A tryptophan near the start of the target chain is the landmark of this site, its broad ring projecting from a strand whose backbone is available for pairing. The target is a cupin domain-containing protein from Eubacteriales, possibly just one domain of it, and the binder is an 82-residue minibinder. All structures and binding effects described here are computed, not measured.

Target sequence: MAFWTYYSDRESKEQTHEFDEYTVCVSGQYIEIFNDIEHVLNPGDELLVPKGTPHLGKCIAGTRTIHAFGGKRIQKD

Starting binder sequence: QDELFDDGNFNLDAIKRFFKERGIEVKDRYIEYLDALKDVSPEAAEFFKQAFLDIVNAIVNGLPAFARRYSDEDGEAFVIAN

Computed backbone of the complex, before any changes:
């Protein structure tokens, strides 16, 4: 799990992970761009970026997000 | 570790103590994200509750775990993984 806090407007470089990434916006606004689409996450919105998918992120100052790696959203005991 | 959650809510002190006993420091502000998430999306909060339990179970089963902090003038991150 990763807990991000953004103090200023930010745009990341394009990256690709070897794992699924599940992201939820807690506050502010986070934008994930992949497959030529901007996926806007307002507080409470969620998004799964499959492994091997080139993507980049944008956010406004004050944005907080939580990320889970390995696509654990659907895994139950 | 059934005390990590109290009536379906995150028990922040128990979570911090659990990780601290294992050499992992978790600051209050990061755990507060989980509480804030419950207010905006109960479904996502349940998912991250289960993801947190998965990490806890891995640690109990003797798998290695780590925590790393990144920070700069534009933002910061705190990462917990097994």
């Amino acid at each position: 799990m990763a807990f991000w806090t953004y103090y200023s407007d930010r745009e990341s470089k394009e990256q690709t992970h070897e794992f699924d990434e599940y992201t939820v916006c807690v506050s502010g606004q986070y934008i994930e761009i992949f497959n030529d689409i901007e996926h806007v996450l307002n507080p409470g919105d969620e998004l799964l970026v499959p492994k091997g998918t080139p993507h980049l992120g944008k956010c406004i100052a004050g944005t907080r997000t939580i990320h889970a790696f390995g696509g654990k959203r659907i895994q139950k005991d | 570790q059934d005390e990590l959650f109290d009536d379906g809510n995150f028990n922040l002190d128990a979570i911090k103590r659990f990780f601290k006993e294992r050499g992992i420091e978790v600051k209050d502000r990061y755990i507060e994200y989980l509480d804030a998430l419950k207010d905006v999306s109960p479904e996502a909060a349940e998912f991250f509750k289960q993801a947190f339990l998965d990490i806890v179970n891995a640690i109990v089963n003797g798998l290695p775990a780590f925590a790393r902090r990144y920070s700069d003038e534009d933002g910061e991150a705190f990462v917990i993984a097994n």

That tryptophan is the target's Trp4. In the starting model, the binder's second strand and the loop before it pair with the target backbone between Met1 and Ser8. The binder's second and third helices cover a largely hydrophobic surface that includes the target's Met1, Phe3, Tyr22, Val24 and Ile66. Every edit is made in the binder, and each mutant is built from and compared with the best design so far.

The first mutant combines E43R and G75W, and it is a better predicted binder. In the binder's third helix, Glu43 has no lasting contact, whereas Arg43 forms a salt bridge with the target's Glu46. In the second strand, Gly75 only grazes the target, while Trp75 rests against its Trp4, Tyr6 and Arg10. Either gain could outweigh the lost salt bridge between binder Asp72 and target Arg10. Both edits are carried forward.

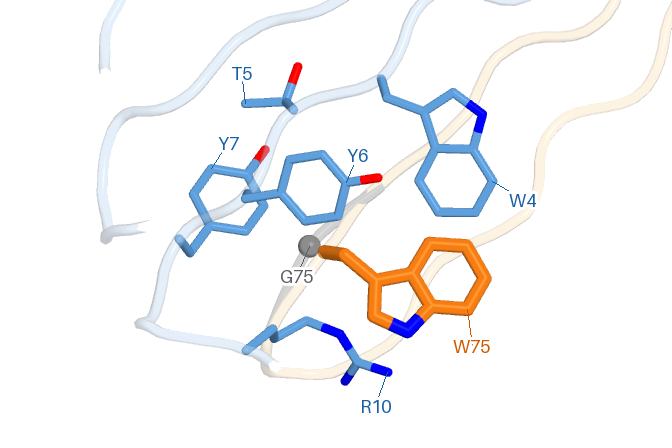
G75W beside the target's Trp4, Tyr6 and Arg10, with the old side chain gray, the new one orange and target residues blue. In every panel, a dashed line is a polar contact in that particular model; the description keeps to bonds found in a majority of the models.

R29Q, in the second helix, leaves predicted binding about the same. The arginine only brushes the target's Tyr7, and the glutamine only brushes its Thr5, so there seems little to gain or lose. Arg29 stays.

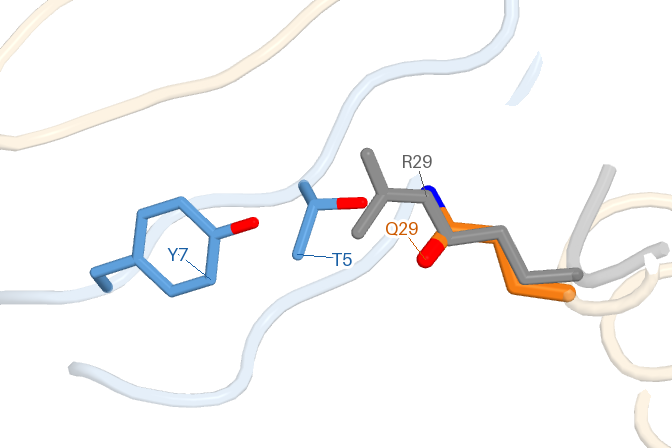
R29Q near the target's Thr5 and Tyr7.

With F47Q and D74E together, the mutant is neither a better nor a poorer predicted binder. In the third helix, Phe47 lies against the target's Tyr22, Ala68 and Ile74, while glutamine makes only glancing contact. At loop position 74, glutamate keeps the backbone bond to the target's Tyr7 but gives up aspartate's hydrogen bond to Ser8. The contacts do not explain why these losses cost so little. Neither edit is kept.

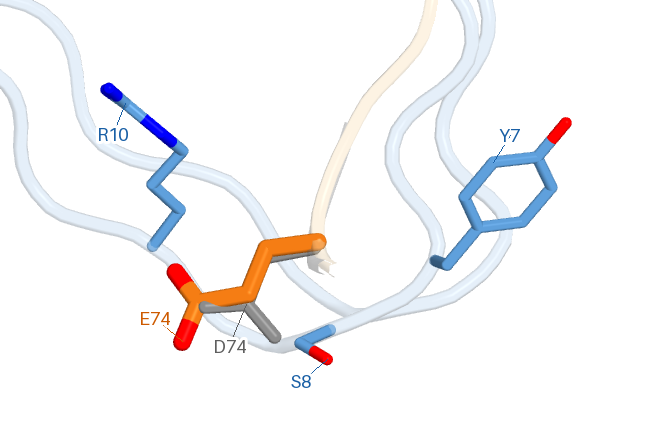
D74E with the target's Tyr7, Ser8 and Arg10.

L12P gives a comparable predicted binder. This position in the first helix has no persistent contact with the target as either leucine or proline. Proline can disrupt a helix, but any such effect fails to show in the outcome. Leu12 remains.

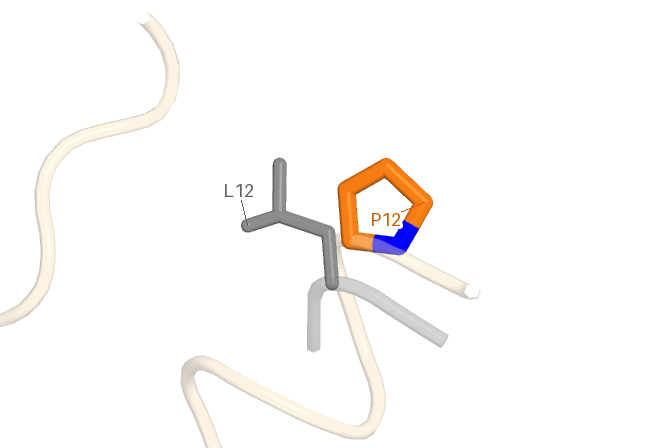
L12P, with no target residue close enough to be drawn.

Pairing Y33Q with W75E makes little difference to predicted binding. In the second helix, Tyr33 touches the target's Phe3, Trp4, Arg64 and Ile66 and hydrogen-bonds to Thr5 and the Trp4 backbone. Gln33 bonds instead to the target's Arg64 and the backbone of Thr65. Glu75 still lies against the target's Trp4 and Tyr6 and adds a salt bridge to Arg10. These may be even trades, or one edit may offset the other. Both are set aside.

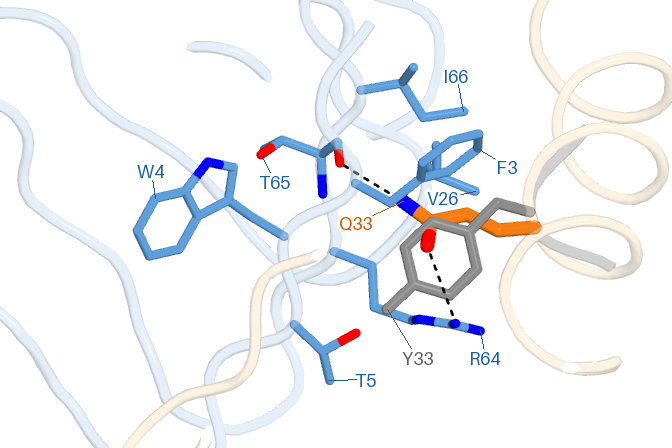
Y33Q among the target's Phe3, Trp4, Thr5, Arg64, Thr65 and Ile66.

R43M yields an equally good predicted binder, or nearly so. Methionine loses the salt bridge to the target's Glu46 and finds no other partner. That bridge therefore seems dispensable, which suggests that Trp75, or simply the removal of Glu43, supplied the earlier gain. Arg43 is retained.

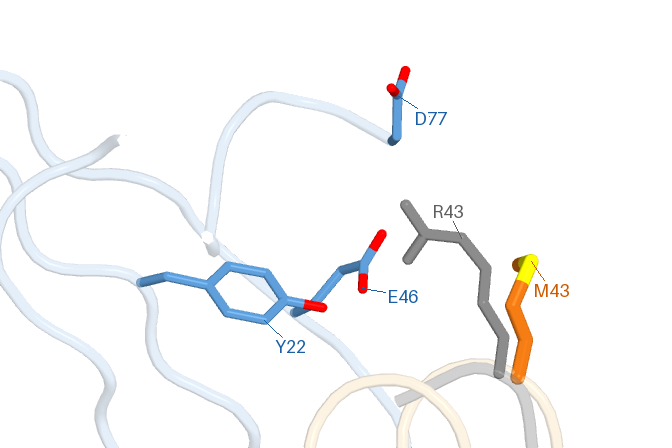
R43M near the target's Tyr22, Glu46 and Asp77.

The L37Y mutant is a far poorer predicted binder. Leu37, in the second helix, sits against the target's Val24, a natural match of aliphatic side chains. With tyrosine, the complex cannot be placed reliably, so its new contacts are unknown. A longer, rigid ring with a polar tip probably does not fit here, and leucine stays.

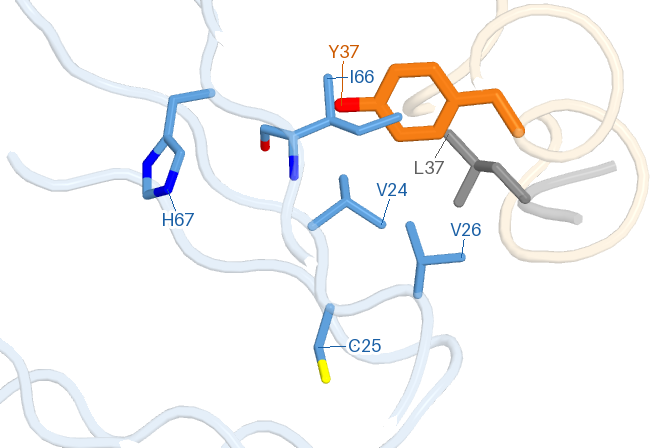
L37Y with the target's Val24, Val26, Ile66 and His67.

Y33D makes a far better predicted binder. Aspartate gives up tyrosine's contacts with the target's Phe3, Trp4 and Thr5, but forms a salt bridge with Arg64 and nestles against Val26 and Ile66. The binder shifts: its Tyr30 now hydrogen-bonds to the target's Thr5, its Arg29 comes alongside the target's Arg64, and its loop at Val40 and Ser41 leaves the target's Gly44. A short, negative side chain plausibly both complements the target's arginine and lets the helix settle differently. The earlier glutamine reached that arginine too, but without a charge. This becomes the best design so far.

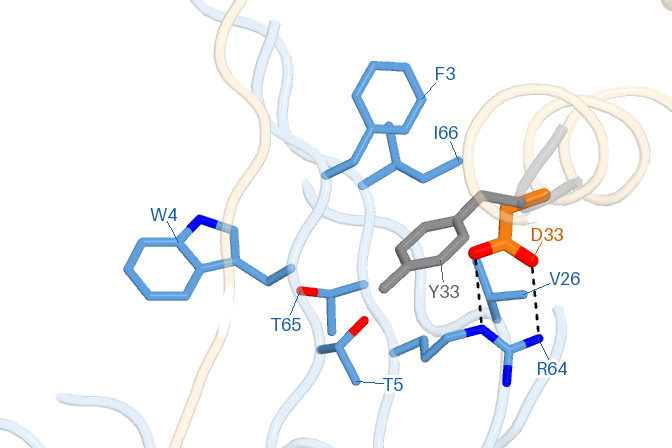
Y33D among the target's Phe3, Thr5, Val26, Arg64 and Ile66.

Next come R22H and R29Q, and predicted binding is essentially unchanged. Position 22, in the first helix, makes no sustained contact before or after. Gln29 keeps contact with the target's Arg64 while removing the close approach of like charges. One might expect that to help, so the repulsion may be mild, perhaps tempered by binder Asp33 nearby. Neither edit is adopted.

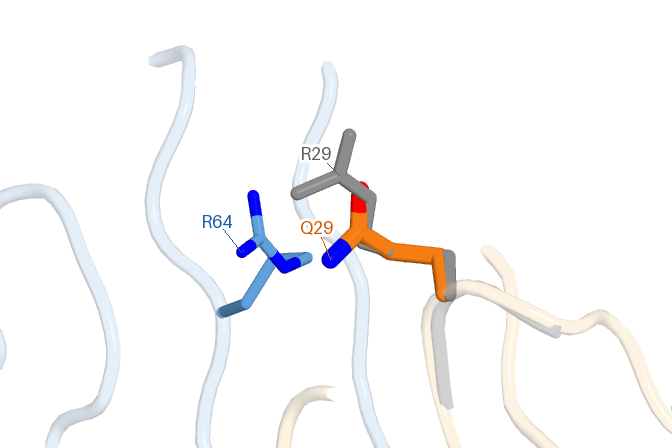
R29Q next to the target's Arg64.

Y30L with L34R produces a much poorer predicted binder. In the second helix, Tyr30 and Leu34 both cover the target's Phe3, and Tyr30 also hydrogen-bonds to Thr5. The mutant has no trustworthy modelled position on the target. Losing the aromatic ring could be responsible, as could pushing a charge against a hydrophobic surface, and the pair cannot separate these. Both edits are dropped.

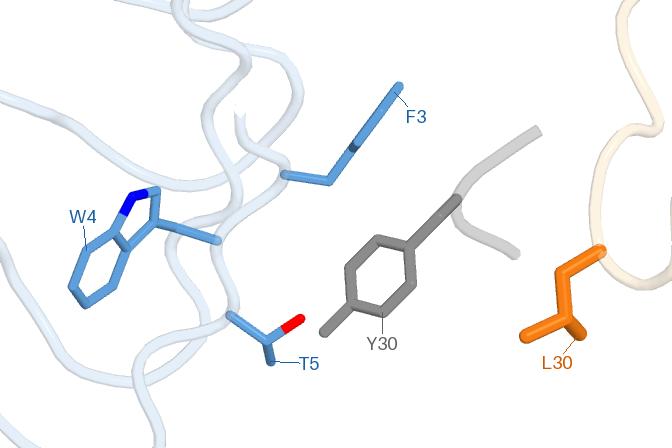
Y30L with the target's Phe3, Trp4 and Thr5, the mutant laid onto the earlier design's pose.

The mutant carrying W75G and E76D is a poorer predicted binder. Glycine only skims the surface that Trp75 covers on the target's Trp4, Tyr6 and Arg10. Next door in the strand, Asp76 keeps the backbone bond to the target's Thr5 but lacks glutamate's hydrogen bond to Tyr7. The missing ring is the larger change, though either loss might matter. Neither edit goes forward.

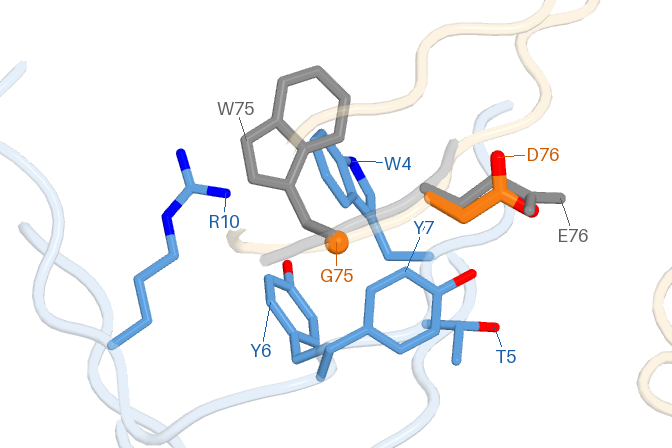
W75G and E76D along the target's Trp4, Thr5, Tyr6, Tyr7 and Arg10.

For I80L, the result is a similar predicted binder. Further along the second strand, Ile80 leans on the target's Met1 and Phe3. Leucine loses this side-chain contact but preserves the backbone hydrogen bond to Met1, which may be the more important feature. Ile80 stays.

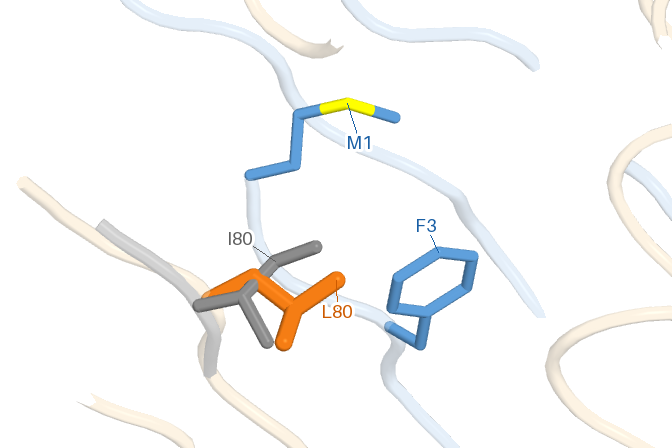
I80L beside the target's Met1 and Phe3.

Together, Y30V and S41N make a far poorer predicted binder. Val30 still touches the target's Phe3 but cannot reach Thr5 as tyrosine does. In the loop, Asn41 keeps serine's hydrogen bond to the target's Glu46 and adds another to the Gly44 backbone. Meanwhile, binder Asp33 and Ala36 come away from the target's Val26, and binder Val40 moves from the target's Val24 toward Pro43 and Gly44. The helix may be less well seated, though neither edit can be blamed alone. Both are discarded.

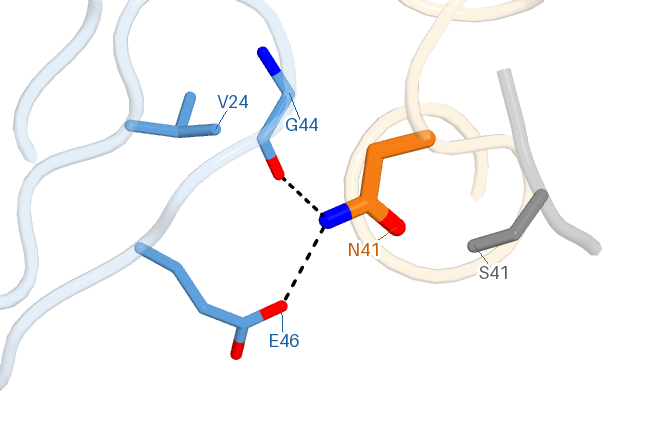
S41N with the target's Val24, Gly44 and Glu46, the old binder laid onto the new pose.

On its own, E76D is no better or poorer a predicted binder. The hydrogen bond to the target's Tyr7 is again lost and the backbone pairing with Thr5 survives, while binder Lys27 picks up a bond to Tyr7. This points to W75G as the costly edit when the two were combined. Glu76 is kept.

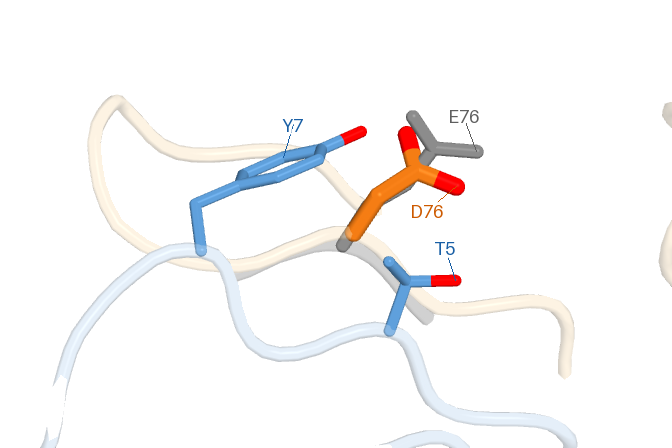
E76D beside the target's Thr5 and Tyr7.

Combining W75G with I80L gives a poorer predicted binder. Gly75 again leaves the target's Trp4, Tyr6 and Arg10 largely uncovered, and Leu80 keeps only its backbone bond to the target's Met1. Because I80L alone has little effect, the missing tryptophan is the likely cause. Glycine's flexibility may also loosen the strand. The best design so far is unchanged.

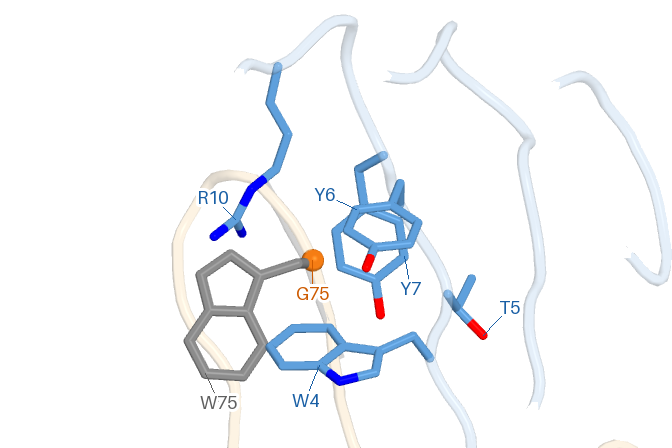
W75G with the target's Trp4, Tyr6 and Arg10.

A45K leaves the design about as good a predicted binder as before. Neither alanine nor lysine engages the target from this position in the third helix. The hydrogen bond from binder Tyr30 to target Thr5 disappears without evident cost, a caution against explaining the Tyr30 mutants by that bond alone. Ala45 remains.

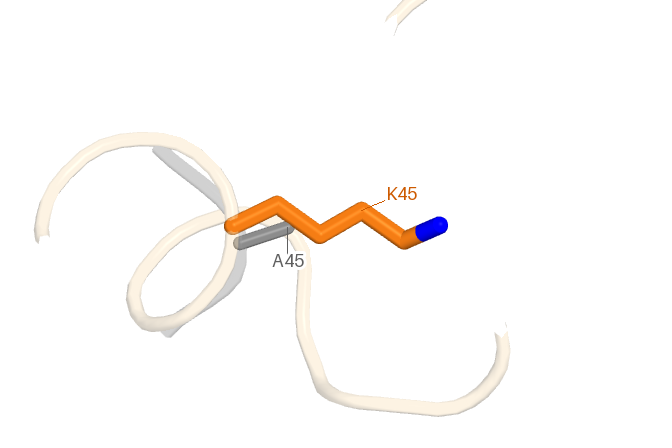
A45K, with no target residue near enough to be shown.

A much poorer predicted binder results from R29A with F66G. Ala29 scarcely reaches the target's Arg64, which both arginine and glutamine contact. Binder position 66, in the first strand, has no regular target contact either way, but replacing phenylalanine with glycine could weaken the binder's own fold. Binder Ala36 and Val40 also lose the target's Val26 and Val24, respectively. The cause remains unresolved, and neither edit is kept.

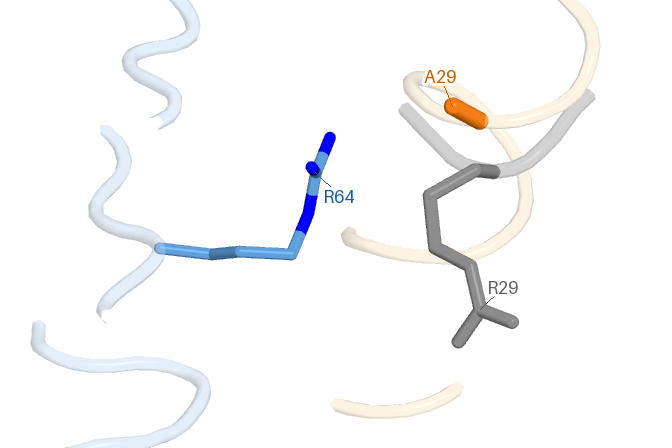
R29A near the target's Arg64.

D33V plus W75A is a far poorer predicted binder. Val33 touches the target's Phe3, Val26, Arg64 and Ile66 but cannot form the salt bridge. Ala75 still meets the target's Trp4, Tyr6 and Arg10, though with much less surface than tryptophan. The binder's loop returns to the target's Pro43 and Gly44, and binder Tyr30 leaves the target's Phe3. Both edits remove features linked to earlier gains, so both may contribute, and neither is carried forward.

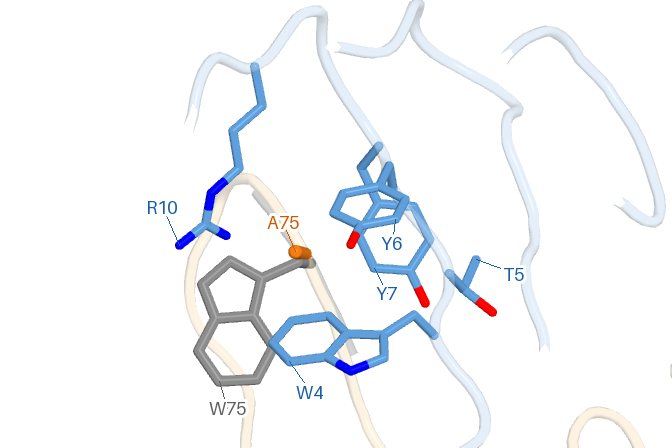
W75A with the target's Trp4, Tyr6 and Arg10.

The best design overall carries Y33D, E43R and G75W. It is a far better predicted binder than the starting design, and its interface is modelled with confidence.

Final binder sequence: QDELFDDGNFNLDAIKRFFKERGIEVKDRYIEDLDALKDVSPRAAEFFKQAFLDIVNAIVNGLPAFARRYSDEDWEAFVIAN

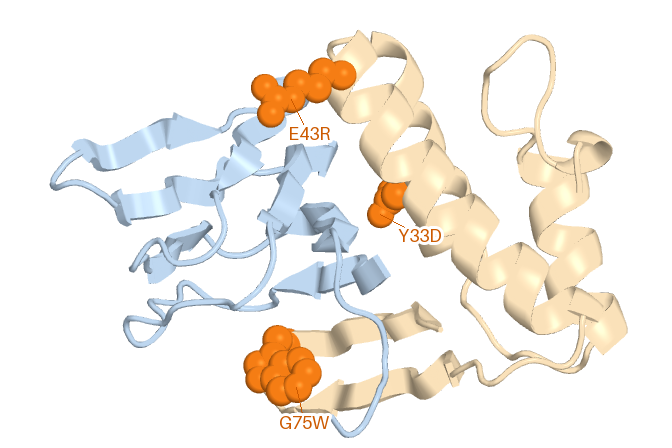
The whole final complex, with the target pale blue, the binder pale orange and the side chains that differ from the start as orange spheres.

For this target, the predictions favor a binder that pairs a strand with the target's opening residues and lays helices over the adjoining hydrophobic surface. Binder positions 74, 76, 78 and 80 supply the backbone hydrogen bonds, and the conservative edits tried at 74, 76 and 80 are tolerated. Position 75 favors a substantial side chain over the target's Trp4, Tyr6 and Arg10: tryptophan serves well, and glutamate may be an alternative. Position 33 shows the clearest preference, for a short, acidic side chain facing the target's Arg64.

Around these, the models favor keeping binder Leu37 against the target's Val24, and binder Tyr30 and Leu34 over its Phe3, although that pair is changed only in combinations. Binder Phe48 lies across the target's Tyr22, Val24 and Ile66, with binder Ala51, Phe52 and Ile55 around the target's Met1, but these positions are untested. Binder positions 12, 22, 43, 45 and 47 accept the replacements tried, as does position 29 with glutamine.

The predictions argue most directly against tyrosine at binder position 37 and glycine at 75. Evidence from paired edits also advises caution with a smaller residue at 30, a positive charge at 34, valine at 33, and stripping the side chain from the binder's Phe66, even though it lies outside the interface.